# Mutating a nanobody against the conjugal transfer protein TraF

The starting design was a 112-residue nanobody (VHH) modelled against the conjugal transfer protein TraF from Gemella, or possibly one domain of it. Every structure and effect on binding described here was a computational prediction, and none was measured.

Target sequence: MSFFDYIKDFPLITSEQAEEKINKKEELVLFVGKATCSFCLIFAPKLYSVAKKEGITVHFVNSEDFSDSTLSAFRTKYKIKTVPGLLVARNGETKVVCDSSLSEEDITNFIK

Starting design: EVQLVESGGGLVQAGGSLRLSCVASGITEGLYFMAWYRQPPGNERDWVATIMGSSTYYADSVKGRFTVSRDNAKNTLYLQMNSLEPEDTATYYCWDFRRRIWGQGTLVTVSS

Here is the predicted structure of the unmutated complex.
């Protein structure tokens, strides 16, 4: 399977839409990544597997989307310094990890 | 409502060429993030090619033979398929990542 197979099942949103979800205190599991990043190619299959096993909806923000004008500000605000980035939001509180080496168990524990 | 309609499929001999079209209707934006998939008889849909902005990506099995392109003035995605092989026989579908919709497919049969 390719990177595009994994992210096809992740609803694509803009950084503005992601921030709106956080501000409305919605639960959000967000993958920030891009197809040209080898670490994202390593991370995406593991995240996909966890999402399927746990019945979790993962949203995707394309870090290569040059039309997403708020992307840089969003990444700075939420401390998404590198890709792959995994952000979890609950009740307006967020946590972020940028580490492609996480195991599926690590990813599961981070999301939960 | 947005719809995707593929055309240009047919019967072609090995070594031949075809150009597929995917016309989007009901859109007010261009075709930013699109892919071609194919479903060989009796198999699952396989990723073929992606266009995202000005960047293009290809499955290893089609690199150098297939070219994805887009004409935003016509809201049309293209797949130029050269040096066709019997293994390329499939129903070809376009996919819109933003809207998360499929076309209805166009059948390509490559005879030896």
């Amino acid at each position: 399977m390719s990177f595009f197979d994994y992210i096809k099942d992740f609803p694509l949103i803009t950084s503005e839409q992601a921030e709106e979800k956080i501000n409305k205190k919605e639960e959000l599991v967000l993958f920030v990544g891009k197809a040209t990043c080898s670490f994202c190619l390593i991370f995406a299959p593991k995240l996909y597997s966890v999402a399927k096993k746990e019945g979790i909806t993962v949203h995707f923000v394309n870090s290569e989307d040059f039309s997403d004008s708020t992307l840089s500000a969003f990444r700075t605000k939420y401390k998404i310094k590198t890709v792959p980035g995994l952000l979890v939001a609950r009740n307006g509180e967020t946590k972020v990890v940028c580490d492609s080496s996480l195991s599926e168990e690590d990813i599961t524990n981070f999301i939960k | 409502e947005v719809q995707l309609v593929e055309s240009g499929g047919g019967l072609v001999q090995a070594g031949g060429s075809l150009r597929l079209s995917c016309v989007a209707s009901g859109i007010t934006e261009g075709l930013y993030f699109m892919a071609w998939y194919r479903q060989p008889p009796g198999n699952e849909r396989d990723w073929v090619a992606t266009i995202m902005g000005s960047s293009t990506y290809y499955a290893d099995s089609v690199k150098g033979r297939f070219t994805v392109s887009r004409d935003n003035a016509k809201n049309t995605l293209y797949l130029q398929m050269n040096s066709l092989e019997p293994e390329d026989t499939a129903t070809y579908y376009c996919w819109d990542f933003r809207r998360r919709i499929w076309g209805q497919g166009t059948l390509v049969t490559v005879s030896s």

Both chains were numbered sequentially, without an antibody numbering scheme. The binder sat against a target helix carrying F4, D5, I7 and K8. Its framework residues Y37, W47 and W102 met this region, as did W95 and F97 in CDR3, F33 in CDR1, and T50 and Y57 in CDR2. Further out, binder Y32, M52, R98 and R100 reached the target's loops.

## Trial 1: F97L

Binder F97 packed against target F4, I7 and K8. With F97L in place, the binder was predicted to underperform the starting design, which remained the running best. Leucine only grazed target L12 and the pose shifted, suggesting that a smaller side chain could not span the helix face.

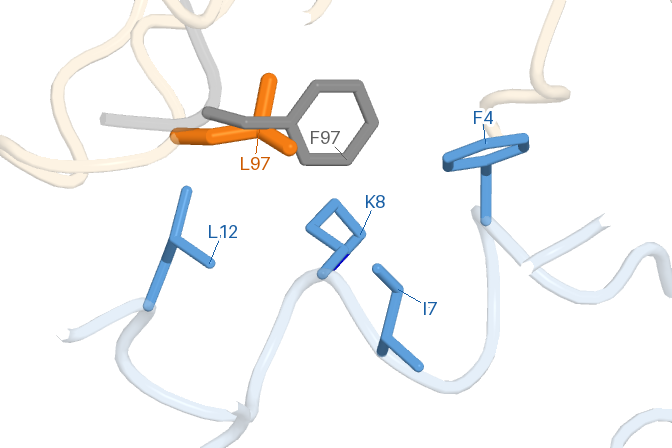
F97L with target F4, I7, K8 and L12, showing the old side chain in gray, the new one in orange and the target's residues in blue. Throughout, dashed lines are the polar contacts of just the one model drawn; the text follows the consensus of the predictions, so the two can differ.

## Trial 2: T50A

Binder T50 lay against target F4. The computed effect of T50A on binding was positive, and the mutation was carried forward. Alanine kept that contact, while binder W47 gained a backbone hydrogen bond to target D5. Binder F33 traded target F4 and I7 for D65, which binder Y32 released. The smaller residue may have let the helix settle closer, despite bringing binder D46 near the like-charged target D5.

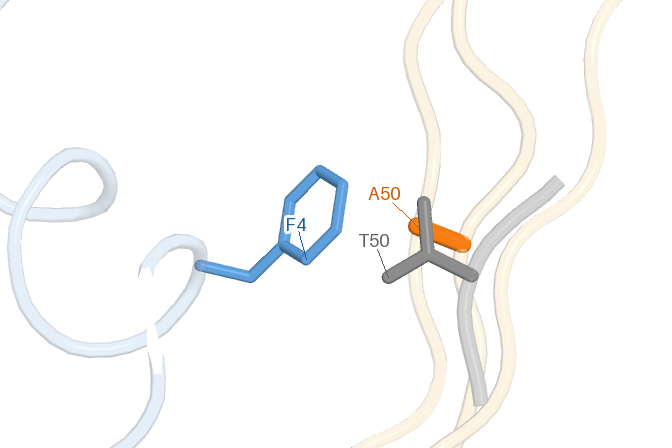
T50A beside target F4.

## Trial 3: F33M

Binder F33 now touched target L12 and D65. Following F33M, the binder was predicted to bind about as strongly as before, and the mutation was not kept. Methionine made both contacts, so an aromatic ring seemed dispensable here.

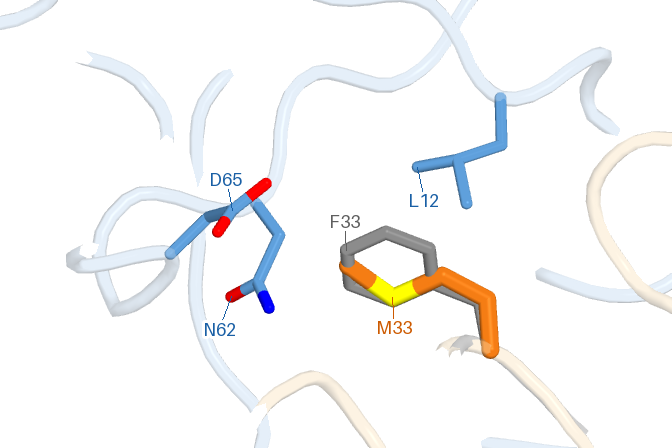
F33M with target L12, N62 and D65.

## Trial 4: R100K

Binder R100 hydrogen-bonded to the backbone of target K8 and packed against D9 and P11. Predicted affinity fell with R100K, and arginine stayed. Lysine still touched target P11 but bonded to the backbone of D9 instead. Since the charge was unchanged, the reach and geometry of arginine's guanidinium group probably mattered.

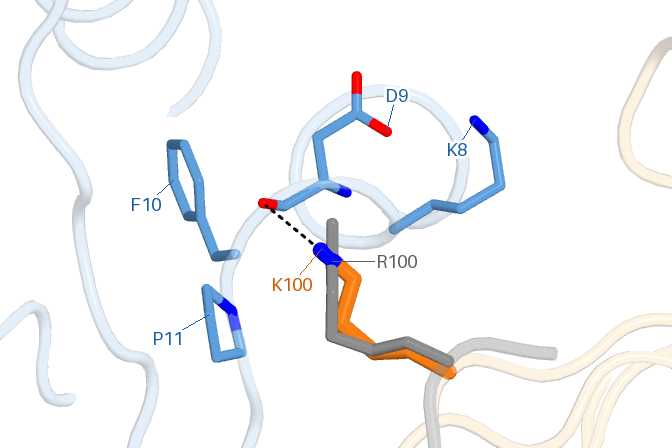
R100K with target K8, D9, F10 and P11.

## Trial 5: Y57N

Binder Y57 packed on target F4 and A35 and hydrogen-bonded to E64. With Y57N in place, the binder roughly matched the running best in the predictions, without replacing it. Asparagine retained only the contact with target F4, implying that the other two added little.

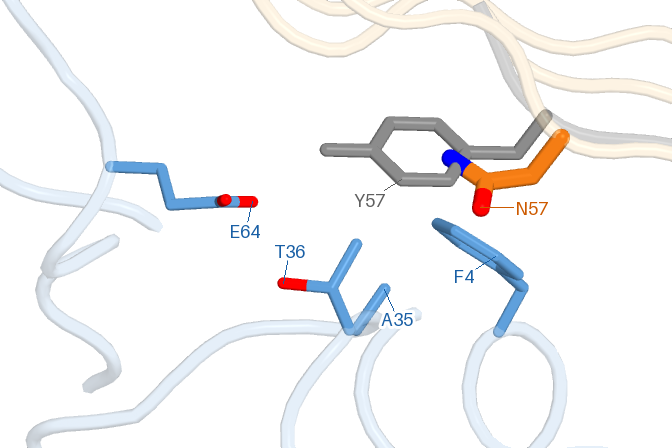
Y57N with target F4, A35, T36 and E64.

## Trial 6: Y57R

The same tyrosine, spanning target F4, A35 and E64, was next changed to arginine. The modelled effect on binding was negative, and tyrosine was retained. Arginine touched only target F4, forming no salt bridge with E64, and binder R100 lost contact with target D9. Asparagine had given up the same contacts at position 57 without penalty, so an unpaired charge may have been the cost.

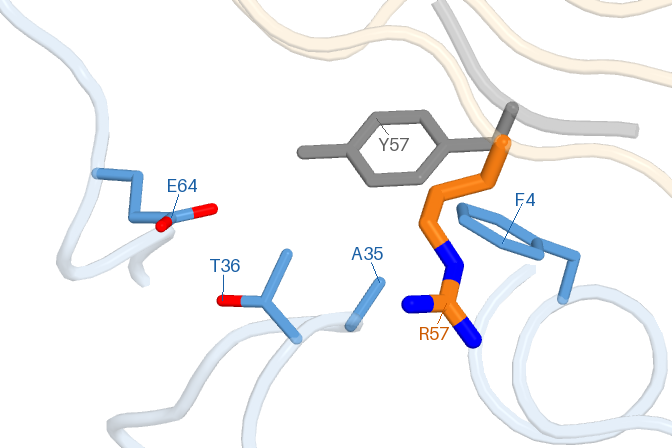
Y57R with target F4, A35, T36 and E64.

## Trial 7: F97I

In the running best, binder F97 rested on target I7 and K8. Following F97I, binding was predicted to be far weaker, and the mutation was dropped. Isoleucine touched only target L12, and binder R100 lost its bond to the target K8 backbone. A branched aliphatic residue apparently could not replace the flat ring.

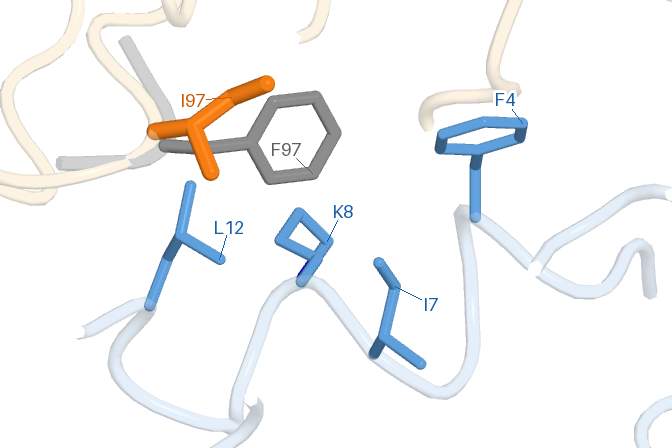
F97I with target F4, I7, K8 and L12.

## Trial 8: Y32R

Binder Y32 no longer had a steady contact with the target. Predicted affinity rose with Y32R, which joined T50A in the running best. Arginine only brushed target S67, too little to explain the gain, although attraction to the acidic E64 and D65 in that loop may have helped.

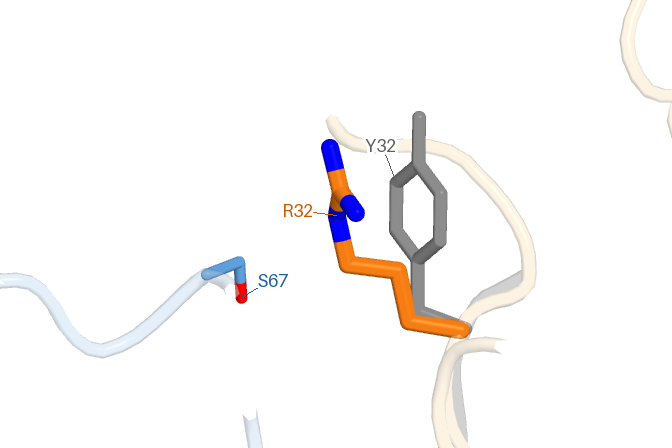
Y32R near target S67.

## Trial 9: F97K

Binder F97 now contacted target F4, I7, K8 and L12. With F97K in place, the binder was predicted to fall far short of the running best, which stood. The model could not place the binder reliably, leaving no contacts to interpret. A positive charge would presumably be unwelcome among hydrophobic residues and beside target K8.

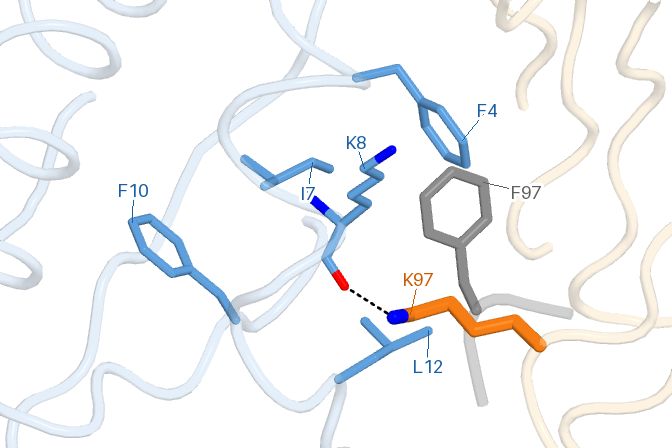
F97K with target F4, I7, K8, F10 and L12.

## Trial 10: W95F

Binder W95 packed against target K8. The computed effect of W95F on binding was negative, so tryptophan was kept. Phenylalanine still touched that lysine, but its smaller ring probably covered less of the long side chain.

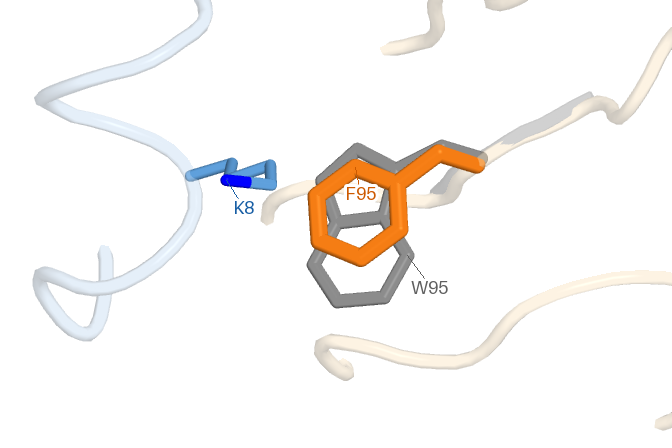
W95F beside target K8.

## Trial 11: F97L

Leucine was tried again, now alongside T50A and Y32R, where binder F97 bridged target F4, I7, K8 and L12. The binder was predicted to bind much more weakly, and the mutation was rejected. Leucine made only glancing contact with target I7 and L12. Binder R98 gained a contact with target L12, which apparently could not make up for the missing ring.

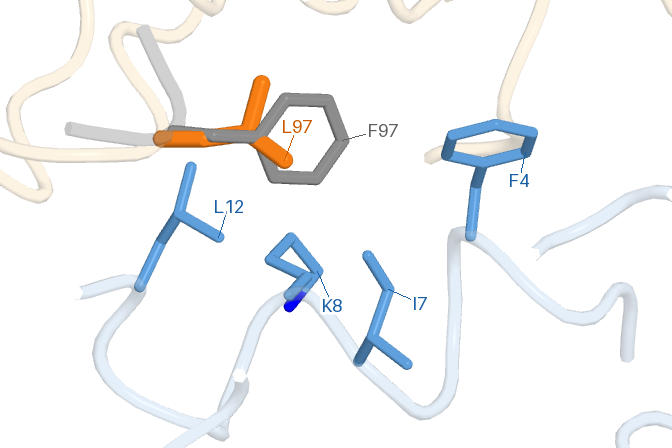
F97L with target F4, I7, K8 and L12.

## Trial 12: R100Y

Binder R100 bonded to the backbone of target K8 and lay on P11. Predicted affinity dropped sharply with R100Y, leaving the running best unchanged. Tyrosine packed on target D9 and P11 and, like lysine, bonded to the D9 backbone instead. Losing the positive charge near that aspartate may explain the larger penalty.

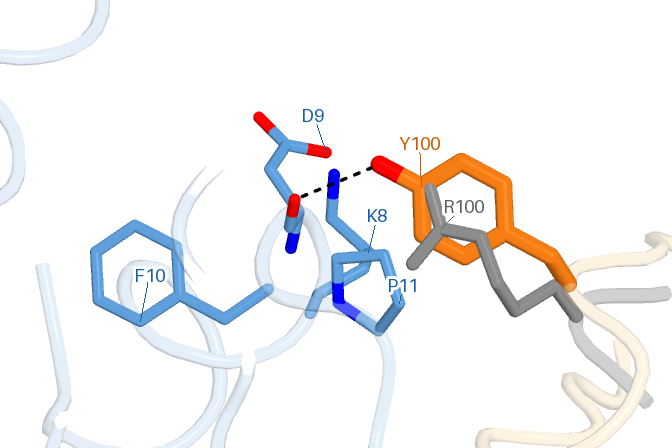
R100Y with target K8, D9, F10 and P11.

## Trial 13: M52F

Binder M52 touched only target F4 at this stage. With M52F in place, the binder was predicted to outperform the running best and took its place. The ring reached target F4, I7, L12, F60 and N62, while binder F33 lost contact with target D65. Phenylalanine seemed to fill a largely hydrophobic pocket between helix and strand.

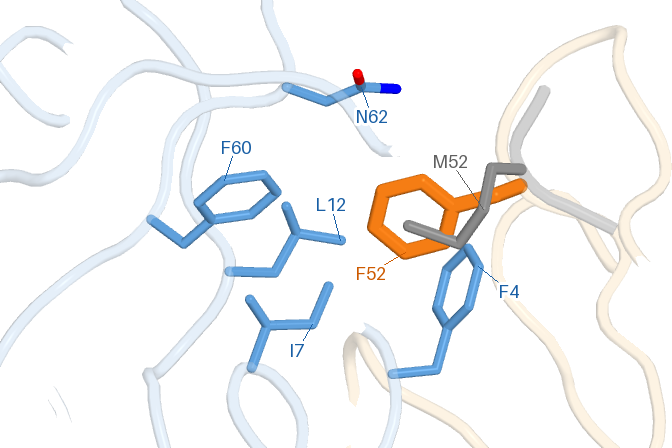
M52F with target F4, I7, L12, F60 and N62.

## Trial 14: F52Y

Binder F52, seated among target F4, I7, L12, F60 and N62, was changed to tyrosine. The modelled effect on binding was negative, and phenylalanine stayed. Tyrosine touched the same residues but gained no hydrogen bond, so its hydroxyl may have been buried without a partner.

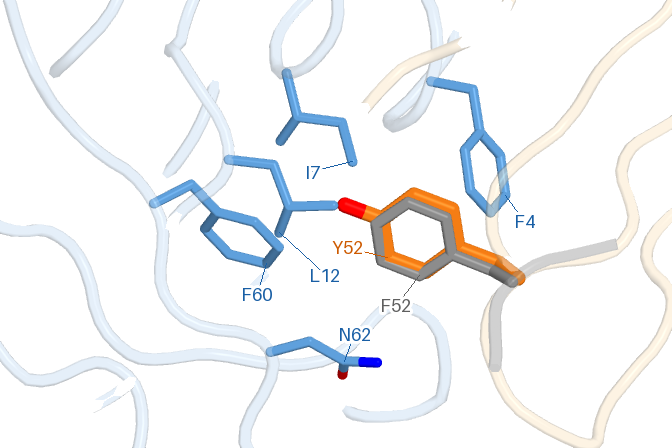
F52Y with target F4, I7, L12, F60 and N62.

## Trial 15: Y57M

Binder Y57 contacted target F4, A35 and T36 and bonded to E64. Following Y57M, predicted binding was about as strong as before, and the running best was retained. Methionine kept only target F4 and A35, again suggesting that the hydrogen bond was expendable.

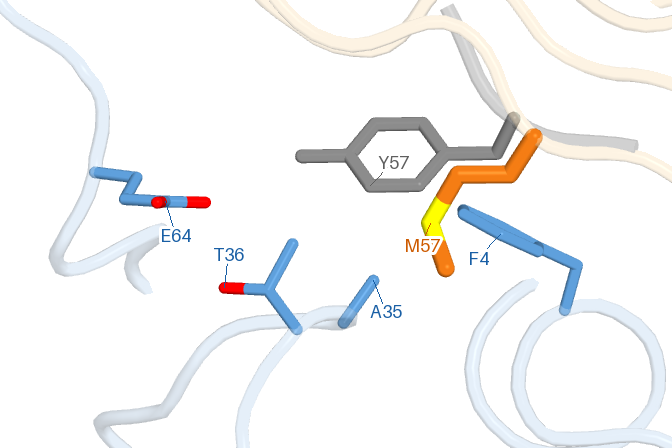
Y57M with target F4, A35, T36 and E64.

## Trial 16: W95T

Binder W95 still lay along target K8. Predicted affinity fell steeply with W95T, which was discarded. Threonine made no lasting contact, and binder F52 lost its contact with target L12. The order of tryptophan, phenylalanine and threonine suggested that a broad aromatic surface was needed here.

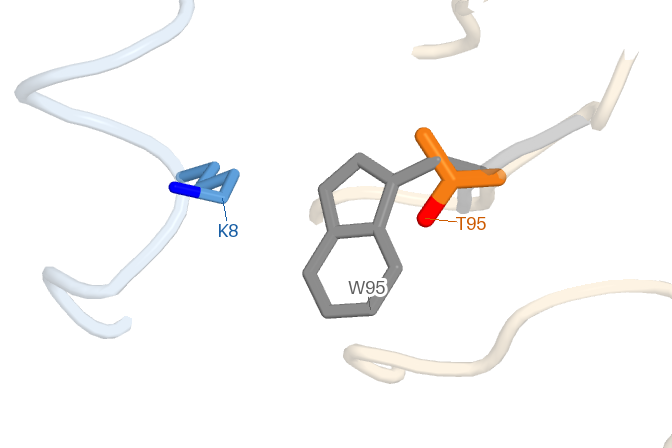
W95T beside target K8.

## The final design

The best design overall carried T50A, Y32R and M52F and was predicted to bind far better than the start. In its confidently modelled interface, binder R32 formed a salt bridge with target D65 and a hydrogen bond to S67.

Final design: EVQLVESGGGLVQAGGSLRLSCVASGITEGLRFMAWYRQPPGNERDWVAAIFGSSTYYADSVKGRFTVSRDNAKNTLYLQMNSLEPEDTATYYCWDFRRRIWGQGTLVTVSS

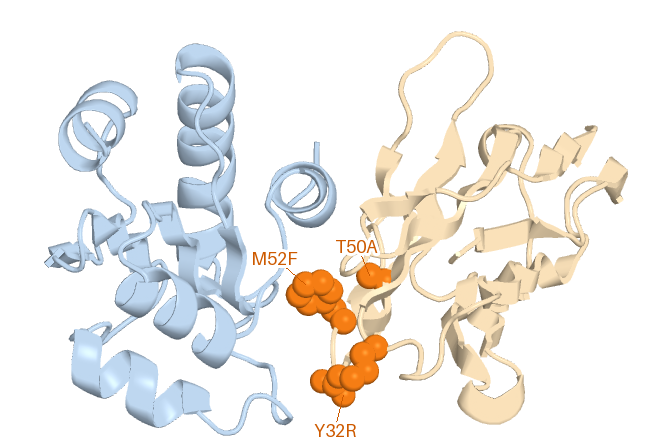
The whole final complex, with the target in pale blue, the binder in pale orange and the side chains that differ from the start as orange spheres.

## What the target wanted from a binder

The predictions favored aromatic packing around target F4, I7, K8 and L12: phenylalanine at binder positions 52 and 97, tryptophan at 95, and a small alanine at 50. At the edges they favored arginine, at binder position 32 facing the acidic loop and at 100 beside the target K8 backbone. Binder Y37, W47 and W102 also contacted the target but were never varied.

Binder position 33 tolerated methionine, and 57 tolerated methionine or asparagine. The predictions disfavored aliphatic or charged residues at 97, smaller residues at 95, a hydroxyl on the ring at 52, arginine at 57, and lysine or tyrosine at 100.